# Nanobody variants against YtxJ

Our target was the bacillithiol system redox-active protein YtxJ from Acidobacteriota.

Target sequence: MRITDVESFEELASRSQDAPVVVFKHSTTCPISAAAYEEMSRFDGEVALVEVQRALSLSKAIERKTGVPHESPQVLVLRKGKVVWDASHWKVKADAVQQAVKNADDSGPGQ

Starting nanobody, numbered sequentially along the chain: DVQLVESGGGLVQPGGSLRLSCAASGRTFELSGMGWFRQAPGKEREFIGAIALSIDFTYYALSEYGRFTISRDNSKNTLYLQMNSLRPEDTAVYYCAATAGILKTKAQYYKYWGQGTLVTVSS

Computed backbone of the complex, before any changes:
Amino acid sequence: MRITDVESFEELASRSQDAPVVVFKHSTTCPISAAAYEEMSRFDGEVALVEVQRALSLSKAIERKTGVPHESPQVLVLRKGKVVWDASHWKVKADAVQQAVKNADDSGPGQ
Amino acid sequence: DVQLVESGGGLVQPGGSLRLSCAASGRTFELSGMGWFRQAPGKEREFIGAIALSIDFTYYALSEYGRFTISRDNSKNTLYLQMNSLRPEDTAVYYCAATAGILKTKAQYYKYWGQGTLVTVSS
């Protein structure tokens, strides 16, 4: 799912109360973003896509709401309304995201 | 909403070539990925390849080894699958699929599907 506004991000943060949510921010004009895109294509799970060059105000709002400095490419794993894991640039790897989602799910989906 | 219509299927001899087309209509500006799957009788849908519409990135299933090429015509919202060196095991219904998210290799992540076009490779 591609998202472009703060309301859509807030809905994802709300859904993260039930299960981990993966948000991927990328730029369509950067080779590092293309490599990260390929990694996220192999990730087994839903991904909320932010195209940074078309959603600059959203990228700034995500930084304000989460406290995680904006990067591109960047992946965020949300759980219970908070970013519990992130990676950017060359650290965006399918295996790392798989493990982060597993860890976020195992850390208690709410009592 | 988005509608996908495949065309170009038919009967072809082994070693032959075929080009499939997929015309997208409706709210096509919502799409960010399009791809091809196939389903042989009694088998699950198999990923062939996909293109990310917002970047110049095409991903292929490894089993194809360069026999198939995915391309598109941006002005016509049309996706193509060029199939070369066809084999009897390529006989299947070929499906076009689209997503509003990141392209994926598994069918469950695609929201929009065409009706399919039958390709038969036989002597």

The structures and binding effects described here were all computed rather than measured.

## 1. Lys104→Ser

Let's begin in the nanobody's CDR3, where Lys104→Ser ranked far worse than the start. The lysine had hydrogen-bonded to the target backbone at Met40, Phe43 and Gly45, where a helix gave way to a loop. Exposed carbonyl oxygens at a helix end suit a positively charged donor. Serine, short and neutral, presumably could not reach them, and the variant had no reliable binding pose.

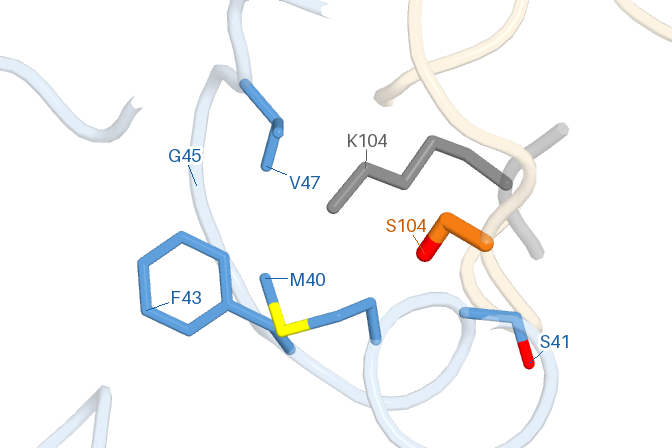
Lys104→Ser near Met40, Phe43 and Gly45, with the old side chain in gray, the new one in orange and target residues in blue. These views use one predicted model apiece and draw its polar contacts as dashes; a bond that most other predictions lack is treated as absent in the text.

## 2. Ala100→Gln and Lys104→Tyr

Pairing Ala100→Gln with Lys104→Tyr gave a much poorer predicted binder, with no dependable pose. Ala100, also in CDR3, had only grazed the target's Met1 and Arg2, so the lysine was the stronger suspect. Tyrosine offers length, but neither positive charge nor much flexibility. Still, we could not separate the two substitutions.

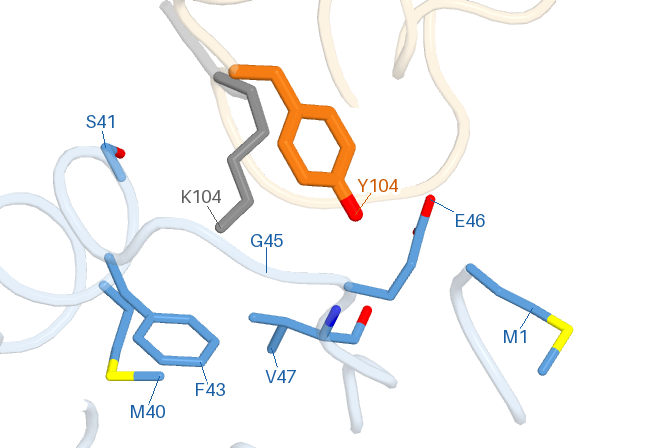
Lys104→Tyr, laid onto the earlier design's pose, beside target Met40, Phe43 and Gly45.

## 3. Gly101→Asn and Ile102→Val

With Gly101→Asn and Ile102→Val in CDR3, the nanobody ranked worse. Gly101 had scarcely met the target's Met1, whereas Ile102 had nestled into a hydrophobic patch formed by target Phe24, Tyr37, Met40 and Val47. Valine, one carbon smaller, may have covered less of that patch, or asparagine may have constrained the loop. The pose was too uncertain to tell us.

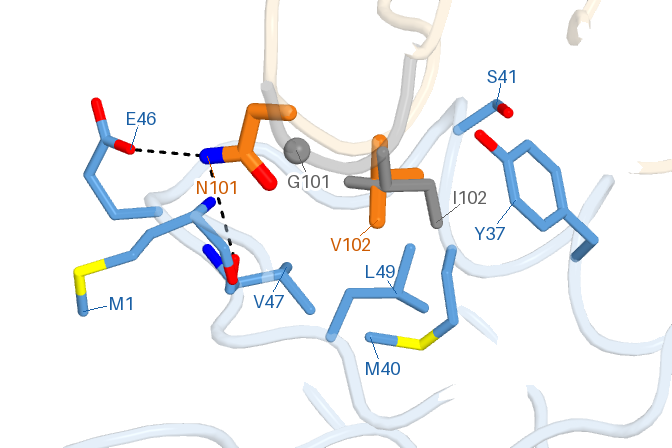
Gly101→Asn and Ile102→Val near target Met1, Tyr37, Met40 and Val47.

## 4. Phe57→Tyr and Gln108→Ser

Together, Phe57→Tyr and Gln108→Ser were expected to reduce affinity. Phe57 in CDR2 had rested against the target's Tyr37 and Glu38, while Gln108 in CDR3 had brushed its Asp44. Adding a hydroxyl to the ring and shortening a polar side chain were modest changes, and without a trustworthy pose the decline went unexplained.

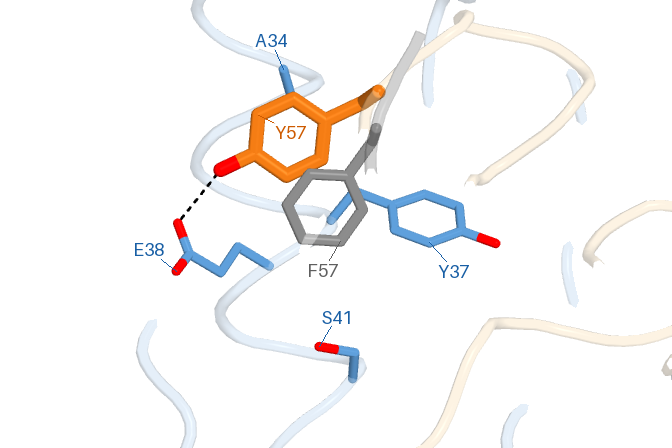
Phe57→Tyr alongside target Ala34, Tyr37, Glu38 and Ser41.

## 5. Tyr109→Phe

Now consider Tyr109→Phe on its own, which ranked worse. This CDR3 tyrosine had lain along the target loop from Asp44 to Glu46, hydrogen-bonding to Asp44 and the backbone of Gly45. Phenylalanine kept the ring and lacked only the hydroxyl, yet the nanobody could no longer be placed with confidence. That suggested the hydroxyl helped hold it against this polar loop.

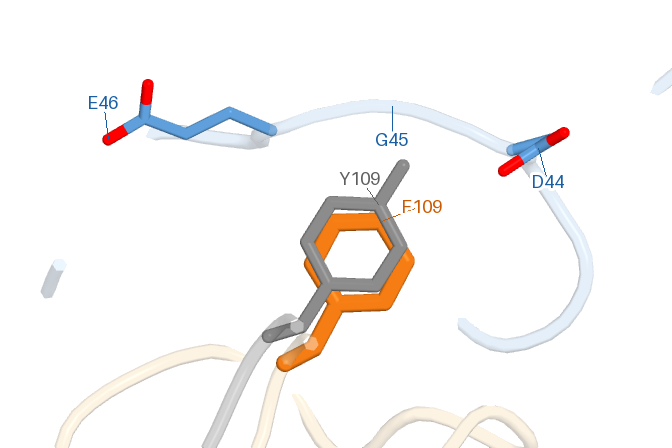
Tyr109→Phe beside target Asp44, Gly45 and Glu46.

## 6. Ile102→Leu and Tyr109→Ser

The variant carrying Ile102→Leu and Tyr109→Ser was a far poorer predicted binder. Leucine shifted the branch point of the side chain that had occupied the target's hydrophobic patch, and serine removed the ring that had covered its Asp44 loop. No clear pose emerged, and either change could have contributed.

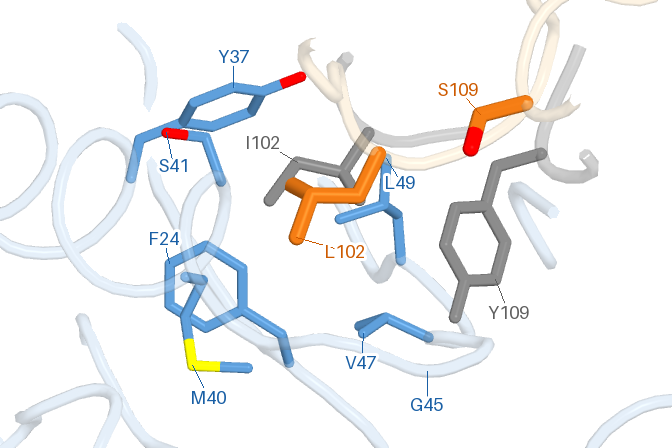
Ile102→Leu and Tyr109→Ser with target Phe24, Tyr37, Met40, Gly45 and Val47.

## 7. Phe57→Leu and Tyr109→Asn

Combining Phe57→Leu with Tyr109→Asn was expected to reduce affinity sharply. The nanobody gave up an aromatic ring against target Tyr37 and Glu38, and another against the Asp44 loop, and its placement became uncertain. Asparagine can form hydrogen bonds, but it probably lacked tyrosine's reach and broad packing surface.

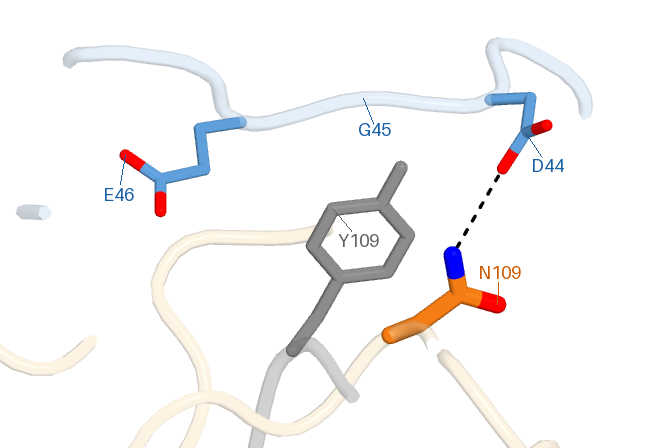
Tyr109→Asn next to target Asp44, Gly45 and Glu46.

## 8. Glu30→Ser and Ile102→Val

Glu30→Ser with Ile102→Val ranked far worse, again without a reliable pose. Glu30 in CDR1 had made only glancing contact with the target's Arg2, although their opposite charges may have mattered. Notice that valine at binder position 102 had now appeared in two poorer variants. That hinted at an underfilled hydrophobic patch, but valine was never tested alone.

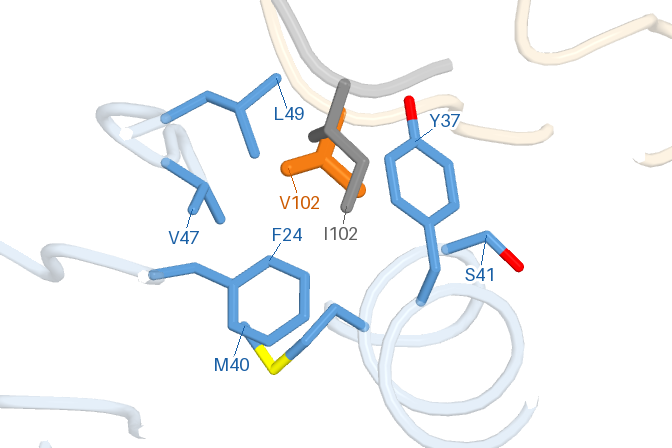
Ile102→Val among target Phe24, Tyr37, Met40 and Val47.

## 9. Tyr109→Ser

By itself, Tyr109→Ser made a much poorer predicted binder, so this substitution could have accounted for variant 6. The pose was uncertain, but serine's hydroxyl presumably sat too near the binder's backbone to replace tyrosine's bonds to target Asp44 and Gly45. Since phenylalanine had cost less, both ring and hydroxyl appeared to count. The starting nanobody remained the best design so far.

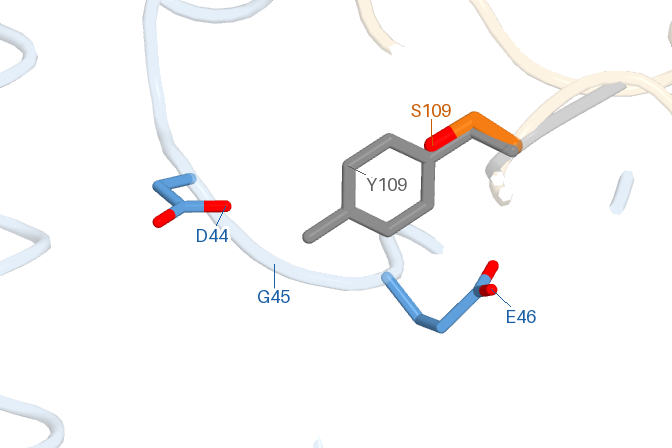
Tyr109→Ser, laid onto the earlier design's pose, with target Asp44, Gly45 and Glu46.

## 10. Ile55→Leu and Thr105→Arg

Next came Ile55→Leu and Thr105→Arg, and the pair ranked better. In CDR2, leucine sat against target His26, Thr28 and Tyr37, just as isoleucine had. In CDR3, a threonine that had skimmed target Ser41 became an arginine near target Arg42, where we would expect repulsion. Leucine may have fitted more comfortably, but the contacts did not explain the gain. Both substitutions were carried forward.

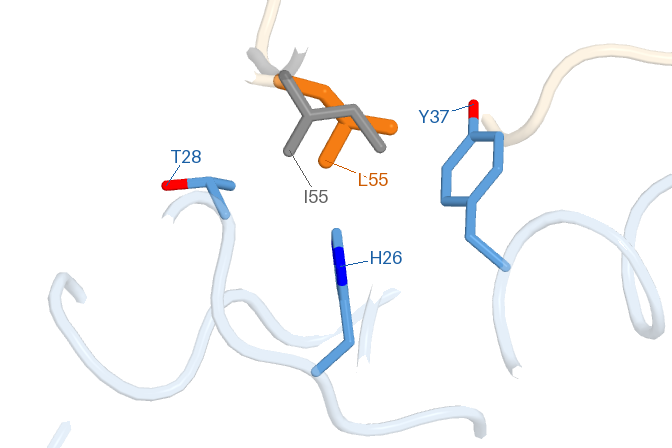
Ile55→Leu against target His26, Thr28 and Tyr37.

## 11. Tyr59→Leu and Ile102→Phe

Adding Tyr59→Leu and Ile102→Phe was expected to reduce affinity relative to the new best design so far. Position 59 in CDR2 exchanged a faint contact with target Glu38 for packing against Ser41. Phe102 retained the hydrophobic patch and extended to target Ser41 and Leu49, while the binder's Arg105 left Arg42 for a salt bridge with Glu38.

All of that looked favorable, so the contacts offered no explanation. Perhaps the ring crowded the patch, or Tyr59 was missed. Neither substitution was kept.

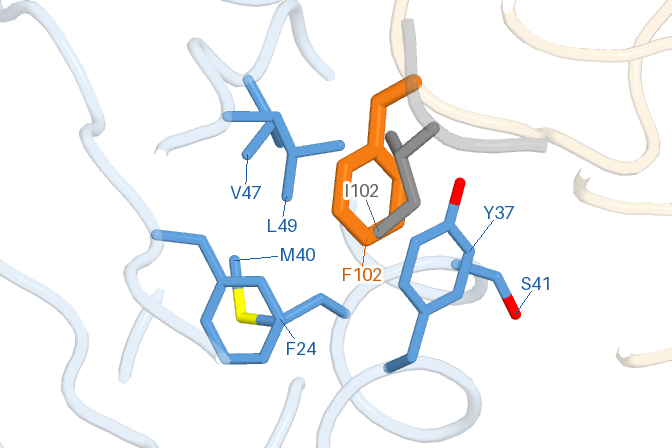
Ile102→Phe amid target Phe24, Tyr37, Met40, Ser41, Val47 and Leu49.

## 12. Leu31→Tyr and Gly101→Asp

With Leu31→Tyr and Gly101→Asp, the design ranked far worse and lacked a dependable pose. Leu31 in CDR1 had just reached target Arg2, and Gly101 had lightly touched target Met1, Tyr37 and Leu49. Aspartate may have been repelled by the target's nearby Glu46, though the bulkier tyrosine could also have been responsible.

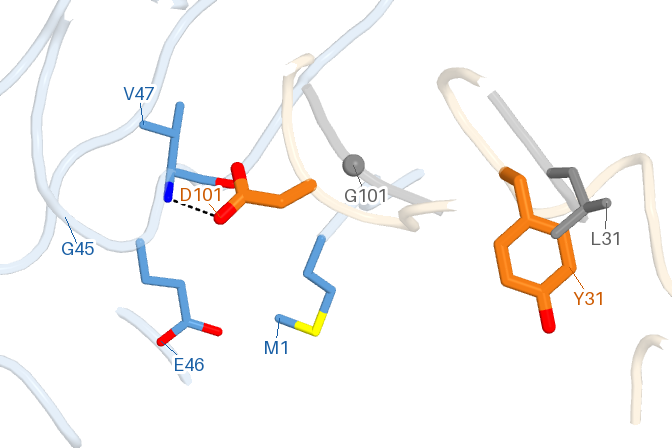
Leu31→Tyr and Gly101→Asp with target Met1, Gly45, Glu46 and Val47.

## 13. Tyr59→Met and Gly101→Gln

Tyr59→Met and Gly101→Gln left the ranking essentially unchanged. Where the old residues had made only light contact, Met59 leaned on target Ser41, and Gln101 hydrogen-bonded to target Glu46 and the backbone of Val47. The binder's Leu55 traded Thr28 for Ala34, and its Arg105 moved clear of Arg42. Position 101 could evidently accommodate a long, neutral side chain, but the pair brought no net benefit and was set aside.

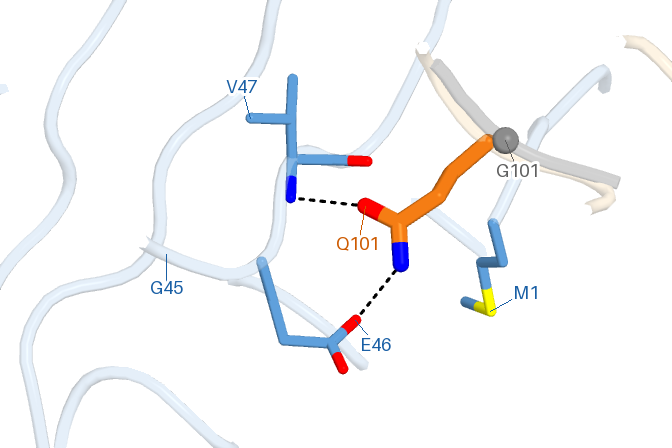
Gly101→Gln near target Met1, Gly45, Glu46 and Val47.

## 14. Phe57→His

The single substitution Phe57→His was expected to enhance affinity. In the best design so far, Phe57 no longer had a consistent target contact, and histidine merely grazed target Thr28. The larger changes were among its CDR2 neighbors: Tyr59 settled against target His26 and Thr28, while Leu55 left Thr28 and Tyr37 for target Arg54. The smaller, more polar ring may therefore have helped indirectly, by letting CDR2 sit differently. His57 was retained.

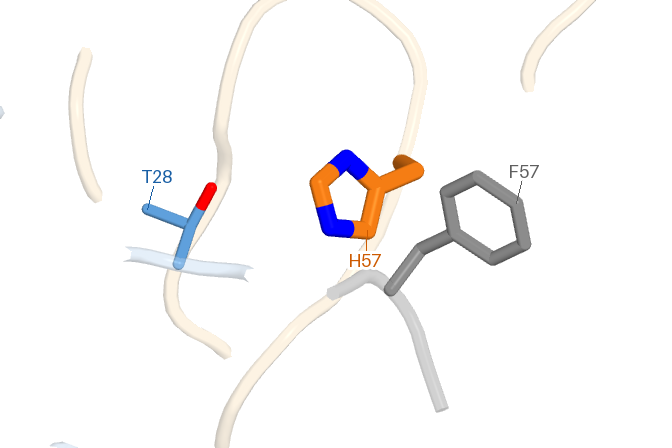
Phe57→His near target Thr28, with the old binder laid onto the new pose.

## 15. Ala52→Asn and Tyr109→Glu

Introducing Ala52→Asn and Tyr109→Glu produced a far poorer predicted binder, whose pose was unresolved. Ala52 in CDR2 had been in slight contact with target Tyr37, where asparagine may have lacked room. Glutamate removed the ring that had lain against target Gly45 and Glu46, and probably brought negative charge to an already acidic loop. That reading fitted the other losses at position 109.

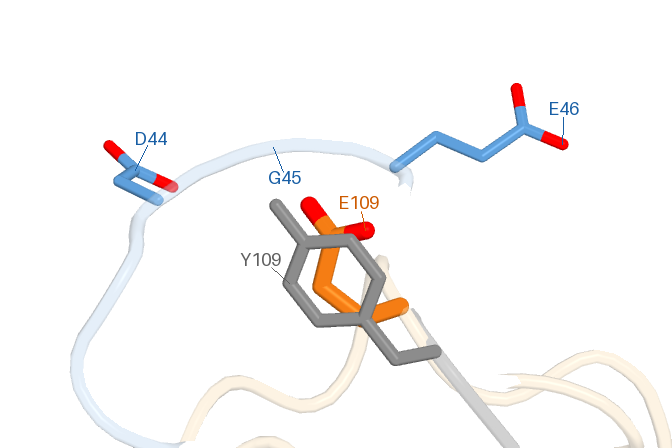
Tyr109→Glu beside target Asp44, Gly45 and Glu46.

## 16. Leu103→Gly and Lys104→Arg

The adjacent CDR3 substitutions Leu103→Gly and Lys104→Arg ranked better. Glycine gave up leucine's packing against target Tyr37 but still hydrogen-bonded to it through the binder's backbone. Arginine preserved the bonds to the target backbone at Phe43 and Gly45, lost the one at Met40, and touched Val47 as well as Ser41. Its length and charge likely let it do much of lysine's job.

Elsewhere, the binder's Ser32 gained a hydrogen bond to target Arg2, and Leu55 left Arg54 to take over from Tyr59 against His26 and Thr28. We could credit neither substitution alone, and both went forward.

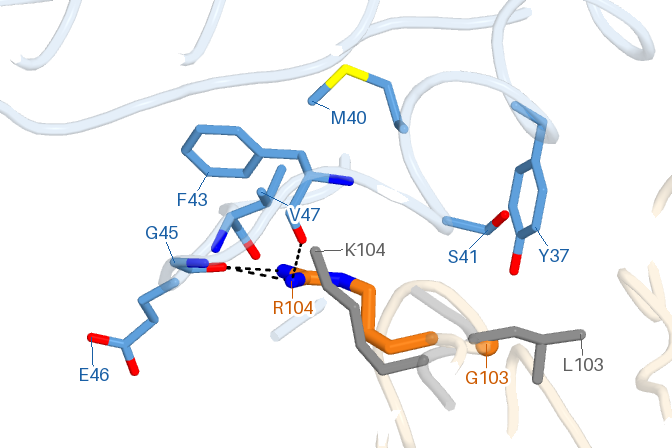
Leu103→Gly and Lys104→Arg with target Tyr37, Ser41, Phe43, Gly45 and Val47.

## 17. Leu53→Phe and Arg104→Lys

Leu53→Phe together with Arg104→Lys gave a better predicted binder, and both were kept. Lysine recovered the bond to the backbone of target Met40 while giving up Val47. Position 53 in CDR2 made no consistent target contact before or after, so any effect there was probably indirect.

The binder's Ser54 gained a hydrogen bond to target His26 and Tyr109 packed against Glu46, while Ser32 released Arg2 and Leu55 released Thr28. Lysine's compact tip may have suited the helix end better, but this pair did not isolate it.

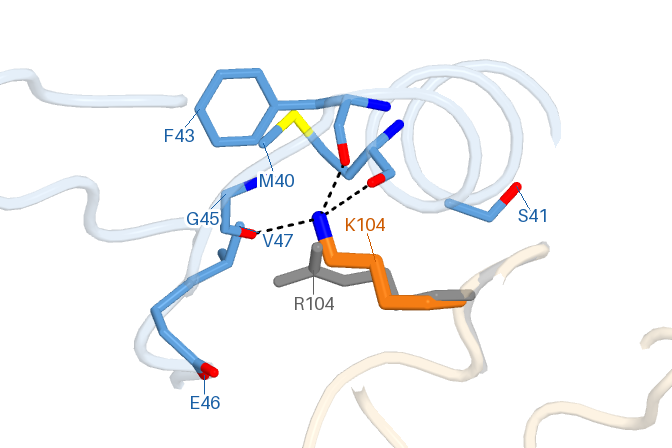
Arg104→Lys beside target Met40, Ser41, Phe43 and Gly45.

## The best design and what the predictions favored

Variant 17 was the best overall and ranked far better than the start. It carried Leu53→Phe, Ile55→Leu, Phe57→His, Leu103→Gly and Thr105→Arg, with lysine back at 104.

Final sequence: DVQLVESGGGLVQPGGSLRLSCAASGRTFELSGMGWFRQAPGKEREFIGAIAFSLDHTYYALSEYGRFTISRDNSKNTLYLQMNSLRPEDTAVYYCAATAGIGKRKAQYYKYWGQGTLVTVSS

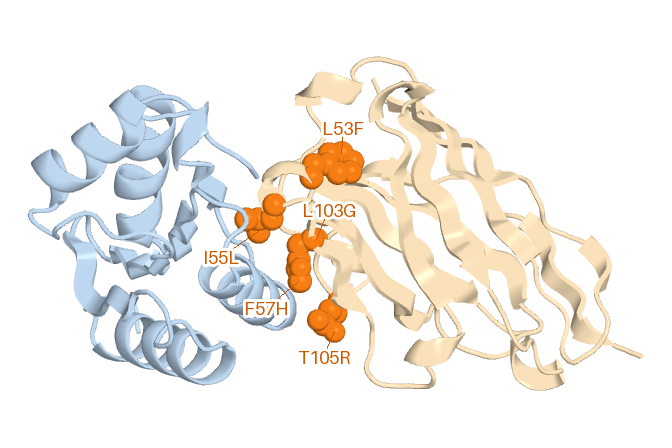
The final complex, with the target in pale blue, the binder in pale orange and side chains that differ from the start as orange spheres.

So what did YtxJ want from a binder? Most clearly, the predictions favored two anchors in CDR3. One was a long, positively charged donor at 104, lysine or possibly arginine, reaching the target backbone around Phe43 and Gly45. The other was tyrosine at 109, offering both ring and hydroxyl to the Asp44 loop. Ile102 occupied the hydrophobic patch, and every variant replacing it ranked worse, though each carried a second substitution. Position 103 could contribute through its backbone alone.

Around that core, the final model paired the binder's Arg105 and Lys106 with target Glu38 and Asp44 in salt bridges, although Arg105 also lay near Arg42. In CDR2, Leu55 rested against target His26, Ser33 and Tyr37, and Ala52 and Tyr59 also met Tyr37. Polar partners completed the surface: binder Ser54 bonded to His26 and Glu51, and His57, favored over phenylalanine, bonded to Glu38.

The predictions argued against short or uncharged residues at 104 and against losing either part of Tyr109. More tentatively, they disfavored resizing Ile102 or placing acidic side chains near target Asp44 and Glu46. Extra contacts alone were not enough to make a better predicted binder.